# Pairing a minibinder with the sheet edge of PurS

An exposed β-strand offers backbone hydrogen bonds that water already satisfies. A binder must replace that water while fitting its side chains to the polar and nonpolar surfaces on either side. Here the strand belongs to PurS, a subunit of phosphoribosylformylglycinamidine synthase from Synechocystis sp.

Target: MADSPVRPSMSHSYHCRIYVTLRPSVLDPAGTAVQSGLQQLGYDGVSQVRIGKYIELTLEAPDEATASQQLDTMCDQLLANTVIENYCFEITALEGAVTP

Starting minibinder: SNLAYKDGSFNYWVEVVFTDSNGNEYTLSMIFRFERKGGKSYFKGVFVEVPKDASESALEAIKRAVEAVKEIFKKLLQ

Modelled complex:
């Protein structure tokens, strides 16, 4: 049986910005405290405050789709408690990275 | 507690939904940056993404809200 052909394996750098927040149905006591504080100071137009973690990191991957999958796995396994938190992220290609 | 960094940089994302006096709704996104050293947290800066079409009165309210959020955060981190 013949070996698989050699695949391109160029590695590119991606800057990742990750936002981790409590799910909408989960109480956010810190957000509520900030909202109440703002309203007591006269900012009655404030209807919602959400507080979460902001994480930046750099990933090495052959393409953006692979970087996205790796980052999703990292968020699911480590960066977020997915029972009570949602996450989203933004990926930006750094010098030399390309999208097919 | 395993996500509480001993020393180093950490950040909070804060999203505030604000309605101005004209009924226009804005979502303010703020990133507060801190450094933890020797068991203390030090404020290092804030980045605020302001809506491009915000009125002058909305900009003033936003500036005051950013300062208020900063002071509230400093108390929460004590």
């Amino acid at each position: 049986m013949a070996d698989s052909p050699v695949r391109p394996s160029m590695s590119h750098s991606y800057h990742c910005r990750i936002y981790v927040t409590l799910r909408p149905s989960v109480l956010d006591p810190a957000g509520t405290a900030v909202q109440s504080g703002l309203q007591q100071l006269g900012y009655d137009g404030v209807s919602q405050v959400r507080i979460g973690k902001y994480i930046e990191l750099t990933l090495e991957a052959p393409d953006e789709a692979t970087a996205s999958q790796q980052l999703d796995t990292m968020c699911d396994q480590l960066l977020a408690n997915t029972v009570i938190e949602n996450y989203c992220f933004e990926i930006t290609a750094l010098e030399g990275a390309v999208t097919p | 507690s395993n996500l509480a960094y001993k020393d180093g940089s950490f950040n909070y994302w804060v999203e505030v939904v604000f309605t101005d006096s004209n009924g226009n709704e804005y979502t303010l996104s703020m990133i507060f940056r801190f450094e933890r050293k020797g068991g203390k947290s030090y404020f290092k800066g804030v980045f605020v993404e302001v809506p491009k079409d915000a009125s002058e009165s909305a900009l003033e309210a936003i500036k005051r809200a950013v300062e208020a959020v900063k002071e509230i955060f400093k108390k929460l981190l004590q």

The binder's first strand runs along target residues Gly45 to Tyr54, and its helix lies against a target helix and the following loop. All structures and effects here are predicted; none was measured. Each variant is built on the baseline, the best design so far.

## 1. F47E

Binder Phe47, on the third strand, has no steady target contact. With glutamate there, computed binding goes up, and this becomes the baseline. Glu47 forms a salt bridge with target Arg17, which probably explains the gain.

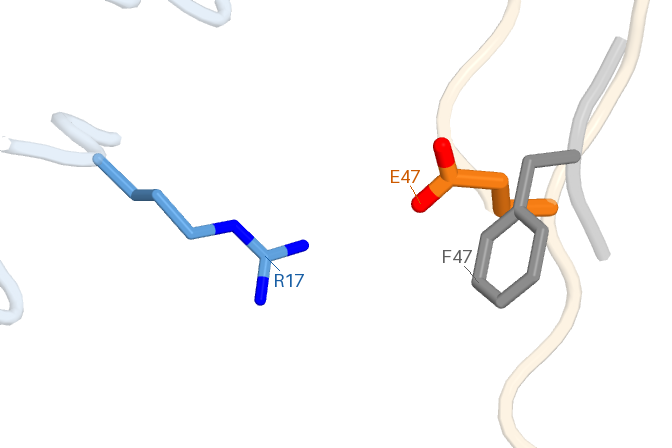
F47E beside target Arg17, with the old side chain gray, the new one orange and target residues blue. Dashes in these pictures mark polar contacts in a single prediction; the text goes by what most predictions agree on, which may be fewer bonds.

## 2. Y12R/W13M/T19Q

On the binder's first strand, Tyr12 rests on target Ile51, Trp13 covers target Tyr19 and Thr21, and Thr19 bonds to the target's Gly45 backbone. Computed binding goes down. Met13 and Gln19 preserve their positions' contacts, but Arg12 only grazes Ile51, so lost nonpolar packing may contribute.

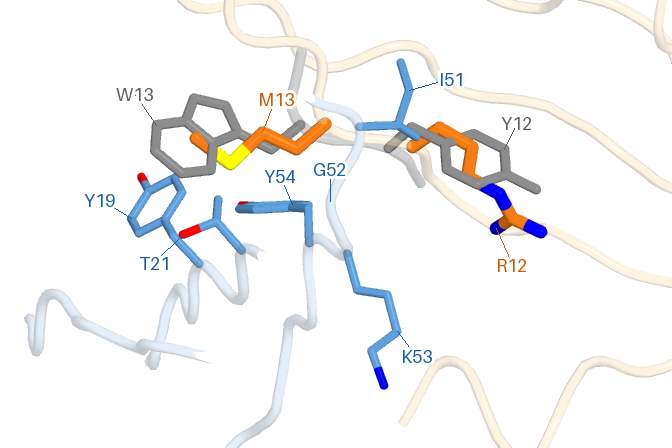
W13M and Y12R with target Tyr19, Thr21 and Ile51 to Tyr54.

## 3. V14D/E15Y/V17N

Binder Val14 touches target Ile51, while Glu15 and Val17 pair with the target backbone at Arg50, Ser47 and Gln48. Computed binding falls sharply, and no reliable pose emerges. Forcing aspartate against a hydrophobic side chain is a plausible cause, though it is not isolated.

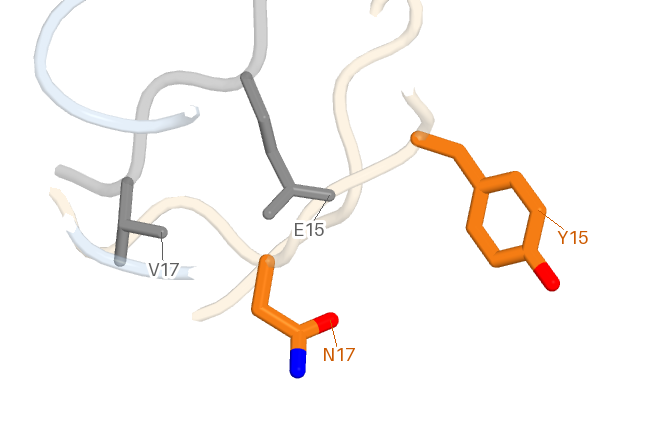
V17N and E15Y, with the old binder laid onto the new pose.

## 4. N11W

Binder Asn11 pairs backbones with target Tyr54 and lies against it. The mutation lowers computed binding. Trp11 keeps both contacts, but binder Arg33 loses its salt bridge to target Glu56, perhaps because the indole crowds that corner.

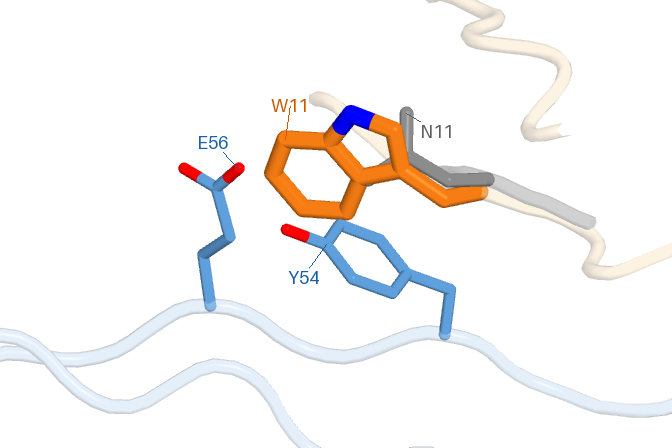
N11W near target Tyr54 and Glu56.

## 5. Y12H

Histidine replaces binder Tyr12 over target Ile51. Computed binding dips slightly. His12 retains the packing and adds a hydrogen bond to the target's Gly52 backbone, while binder Arg64 leaves target Tyr43. These mixed changes offer no clear explanation.

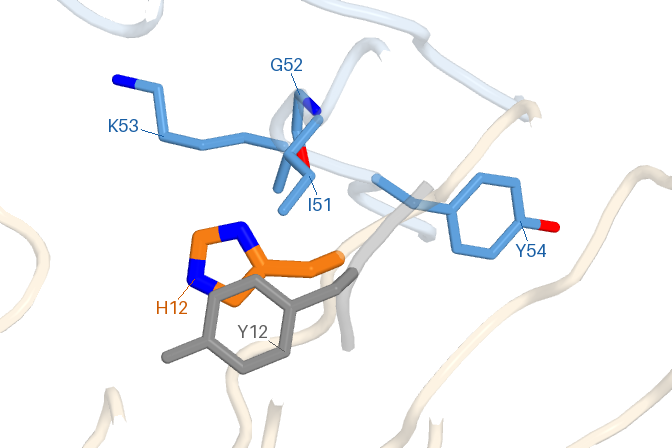
Y12H alongside target Ile51 to Tyr54.

## 6. Y12R/V17T/I72F

Binder Tyr12 and Val17 touch target Ile51 and Gln48 respectively, and helix residue Ile72 meets target Val34, Gly37 and Leu38. Computed binding is about unchanged, so the baseline stays. Arg12 and Thr17 pack less, while Phe72 shifts to target Ala30, Ala33 and Val34. Helix repacking may offset losses along the strand.

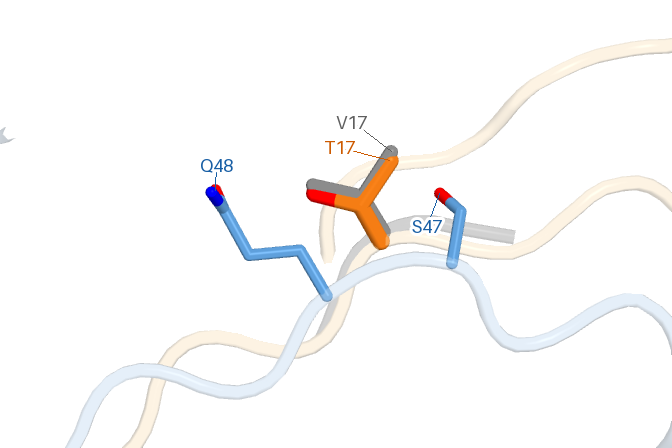
V17T beside target Ser47 and Gln48.

## 7. V14I/A61W

Binder Val14 sits against target Ile51, while Ala61, on the binder's helix, scarcely reaches target Tyr43. Computed binding rises, and both mutations are carried forward. Ile14 keeps its partner, and Trp61 spans target Tyr43 and Val46. The larger side chains probably fill space better, though their shares cannot be separated.

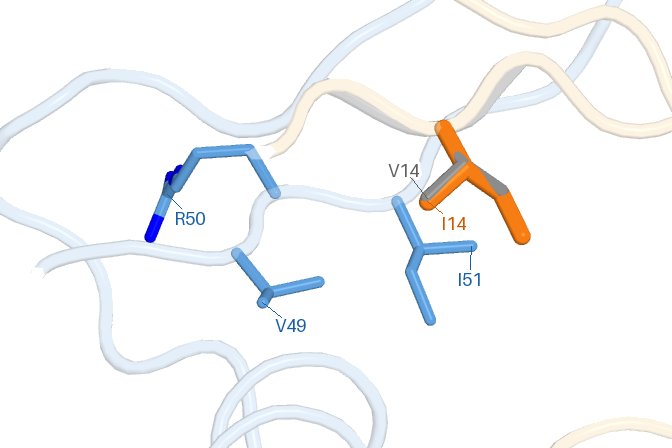
V14I with target Val49, Arg50 and Ile51.

## 8. N11W/Y12W

Binder Asn11 and Tyr12 contact target Tyr54 and Ile51 respectively. With two tryptophans, computed binding drops steeply. Both rings reach additional residues, yet the bridge from binder Arg33 to target Glu56 disappears, as with N11W alone. This end of the strand seems to accommodate so much bulk poorly.

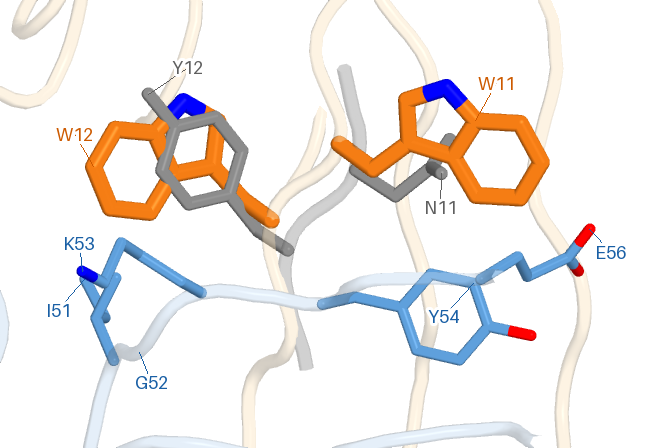
N11W and Y12W with target Ile51 to Tyr54 and Glu56.

## 9. F18P/A68W

Binder Phe18 leans on target Val46, and Ala68 on target Tyr43. The result is a large fall in computed binding, with no dependable placement of the binder. Proline lacks an amide hydrogen and may distort the pairing strand, while tryptophan may overfill the space between the helices.

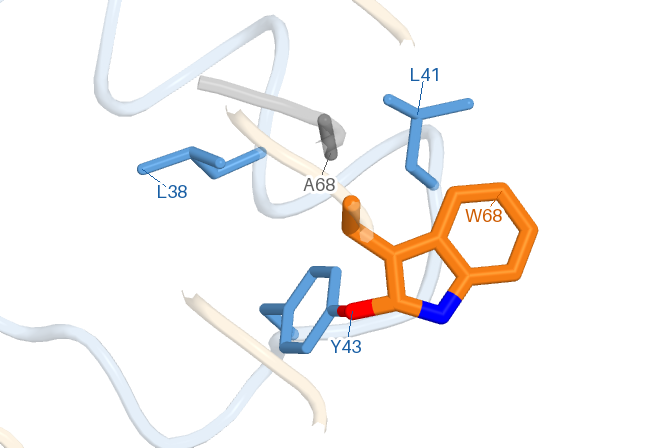
A68W near target Leu38, Leu41 and Tyr43.

## 10. I31V

Ile31, on the binder's second strand, lies against target Tyr54. Removing one carbon takes computed binding down. Val31 still reaches the ring but presumably covers it less well, and binder Ala68 loses touch with target Tyr43.

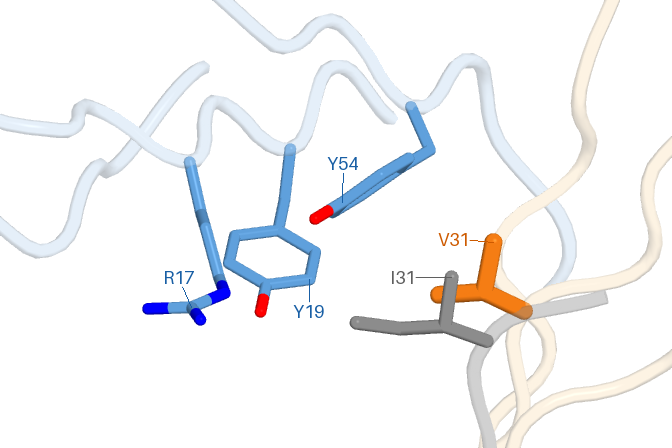
I31V among target Arg17, Tyr19 and Tyr54.

## 11. W13L/W61L

Binder Trp13 covers target Tyr19 and Thr21, and Trp61 covers target Tyr43 and Val46. Computed binding holds roughly level, and the baseline is kept. Leu13 still meets Tyr19 and Leu61 still meets Tyr43, while binder Glu49 gains a salt bridge to target Arg17. Smaller hydrophobic groups apparently suffice in this combination.

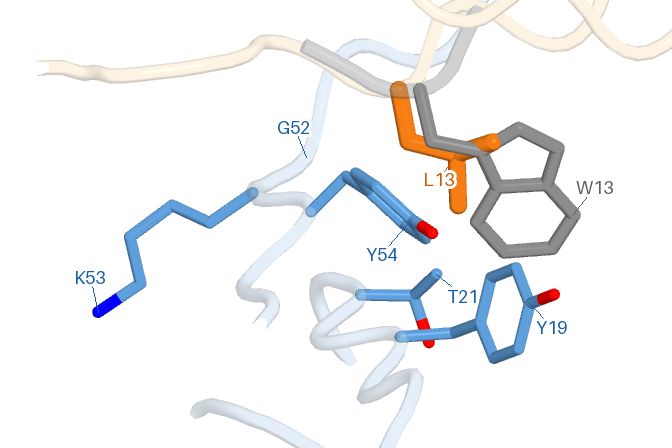
W13L with target Tyr19, Thr21 and Gly52 to Tyr54.

## 12. Y12L/W13F/F73L

Binder Tyr12 and Phe73 both contact target Ile51, and Trp13 lies over target Tyr19 and Thr21. Computed binding goes up, making this the baseline. Leu12 and Phe13 keep those partners, Leu73 merely brushes target Val34, and binder Asn11 gains a hydrogen bond to the target's Tyr54 backbone. Trimming bulk while staying nonpolar may let the strands settle together.

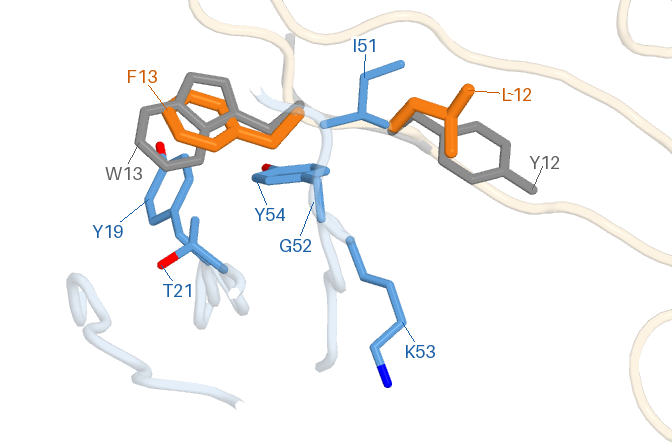
W13F and Y12L with target Tyr19, Thr21 and Ile51 to Tyr54.

## 13. E15Q/F18M/E47D

Binder Glu15 pairs with target Arg50, Phe18 touches target Val46, and Glu47 bridges to target Arg17. Computed binding declines. Gln15 and Met18 keep their contacts, but Asp47 loses the salt bridge, suggesting that aspartate is too short. Lost packing by binder Trp61 and Arg64 may also matter.

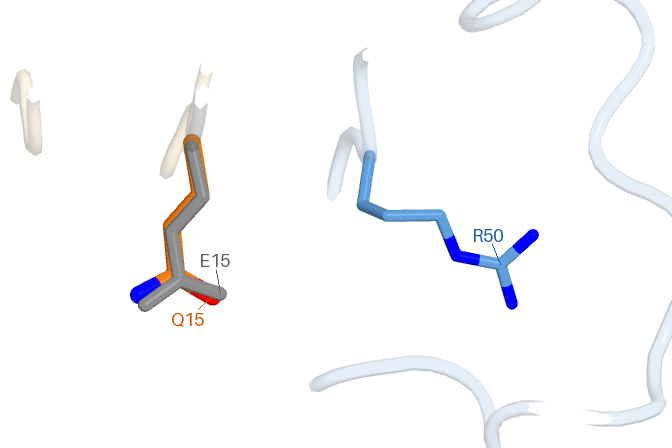
E15Q beside target Arg50.

## 14. A68W/I72D/L76D

Along the binder's helix, Ala68 meets target Tyr43, Ile72 meets target Val34, Gly37 and Leu38, and Leu76 meets target Ala33. Computed binding plunges. Trp68 finds room against the target helix, but both aspartates largely lose contact. That nonpolar surface probably cannot repay the cost of stripping water from carboxylates.

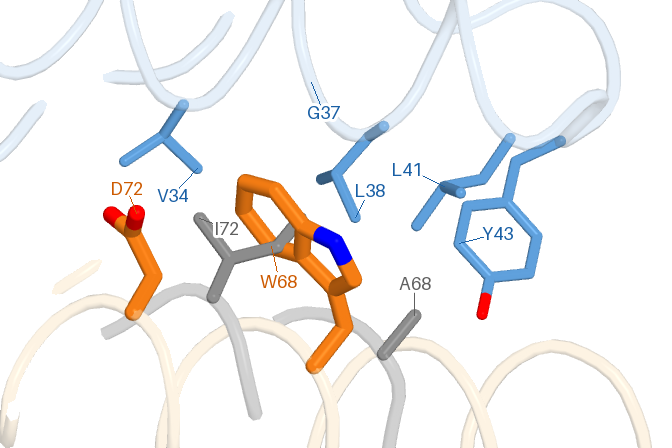
A68W and I72D facing target Val34, Gly37, Leu38, Leu41 and Tyr43.

## 15. I31S/W61M

Binder Ile31 rests on target Tyr54, and Trp61 on target Tyr43 and Val46. Computed binding goes far down. Ser31 leaves Tyr54, and Met61 keeps only Tyr43. Since leucine was tolerated at position 61 and even valine was costly at 31, the serine is the likelier cause.

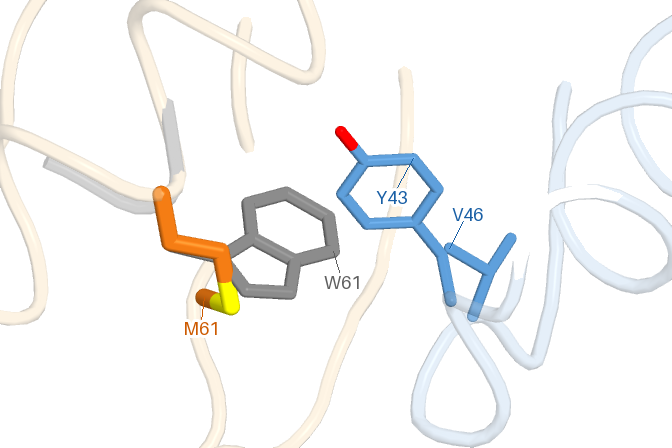
W61M against target Tyr43 and Val46.

## 16. V16I/I31S

Binder Val16 contacts target Val46 and Val49, and Ile31 contacts target Tyr54. The drop in computed binding is again large. Both replacements keep those partners, but binder Leu12 and Ile14 come away from target Ile51. The recurrence of I31S suggests that a substantial side chain here helps seat the sheet.

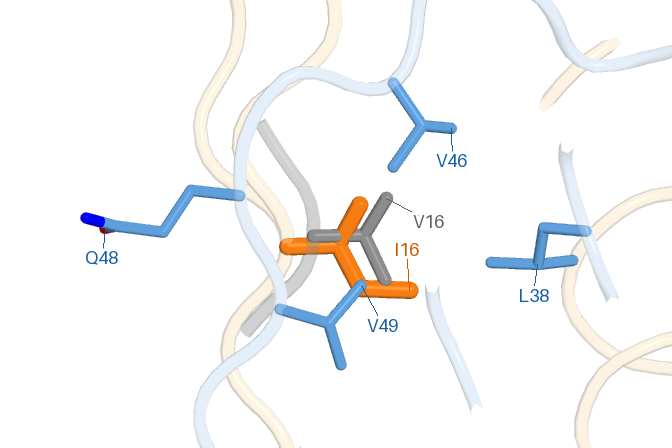
V16I among target Leu38, Val46, Gln48 and Val49.

## 17. N11Y/I31E/E47Y

Binder Asn11 and Ile31 share target Tyr54, while Glu47 pairs with target Arg17. Computed binding decreases greatly. Glu31 takes over the Arg17 salt bridge and hydrogen-bonds to target Tyr19, but Tyr11 lacks asparagine's extra hydrogen bond, and binder Arg33 loses target Glu56. The new polar contacts apparently cannot cover these losses.

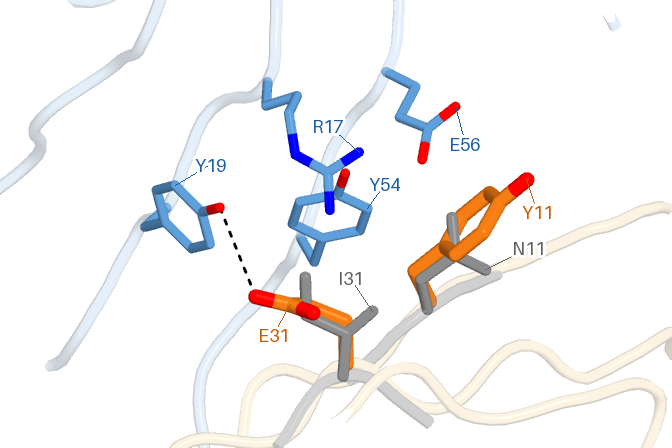
N11Y and I31E with target Arg17, Tyr19, Tyr54 and Glu56.

## 18. F13L/V17I/K75R

Binder Phe13 covers target Tyr19 and Thr21, Val17 pairs with target Ser47 and Gln48, and Lys75 has no lasting target contact. Computed binding hardly moves, leaving the baseline in place. Leu13 retains Tyr19, Ile17 retains the pairing, and Arg75 stays unengaged, consistent with conservative changes at tolerant positions.

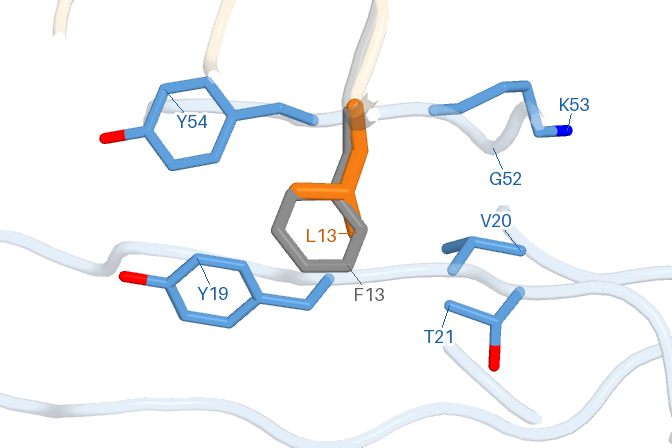
F13L with target Tyr19 to Thr21 and Gly52 to Tyr54.

## 19. E15F/V17N

Binder Glu15 pairs backbones with target Arg50, and Val17 with target Ser47 and Gln48. Computed binding is essentially the same, and neither mutation is kept. The pairing survives, with Phe15 lying against Arg50 and Asn17 hydrogen-bonding to Gln48. This tolerance points to V14D as the likely problem in variant 3.

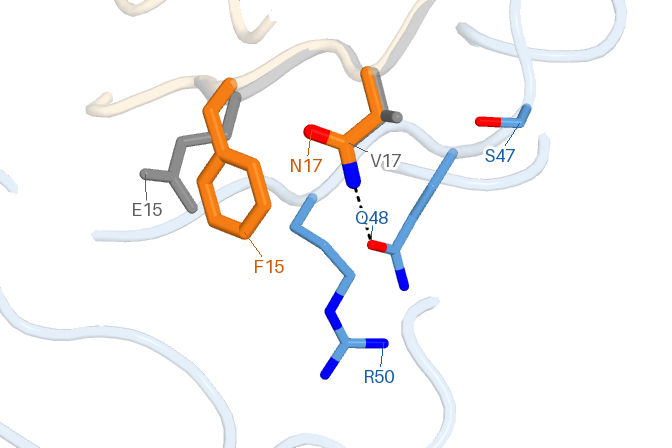
V17N and E15F along target Ser47, Gln48 and Arg50.

## What this target wants

The best design is variant 12, which carries Y12L/W13F/V14I/F47E/A61W/F73L. Its interface is confidently predicted, and its computed binding is far above that of the start.

Final sequence: SNLAYKDGSFNLFIEVVFTDSNGNEYTLSMIFRFERKGGKSYFKGVEVEVPKDASESALEWIKRAVEAVKEILKKLLQ

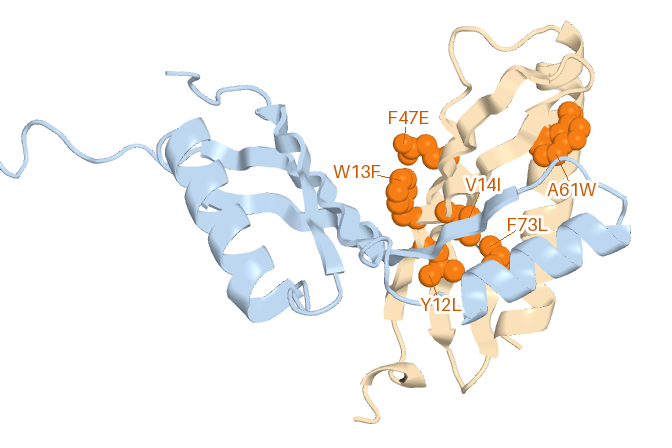
The final complex, with the target pale blue, the binder pale orange and side chains that differ from the start as orange spheres.

The predictions favor an unbroken binder strand from position 11 to 19, paired with the target's sheet edge. They prefer asparagine at 11, medium aliphatic groups at 12 and 14 against target Ile51, and a hydrophobic group at 13 over target Tyr19. Binder positions 15 and 17 work mainly through their backbones and accept varied side chains.

Beyond that strand, the favored binder has isoleucine at 31 against target Tyr54, glutamate at 47 reaching target Arg17, and Arg33 paired with target Glu56. Its helix presents a sizeable hydrophobic group at 61 to target Tyr43, keeps alanine at 68, and stays nonpolar at 72 and 76.

The predictions disfavor large aromatics at 11 and smaller or polar residues at 31. Aspartate at 14, 47, 72 or 76, proline at 18 and tryptophan at 68 also look best avoided, although each appears only in combination with other mutations.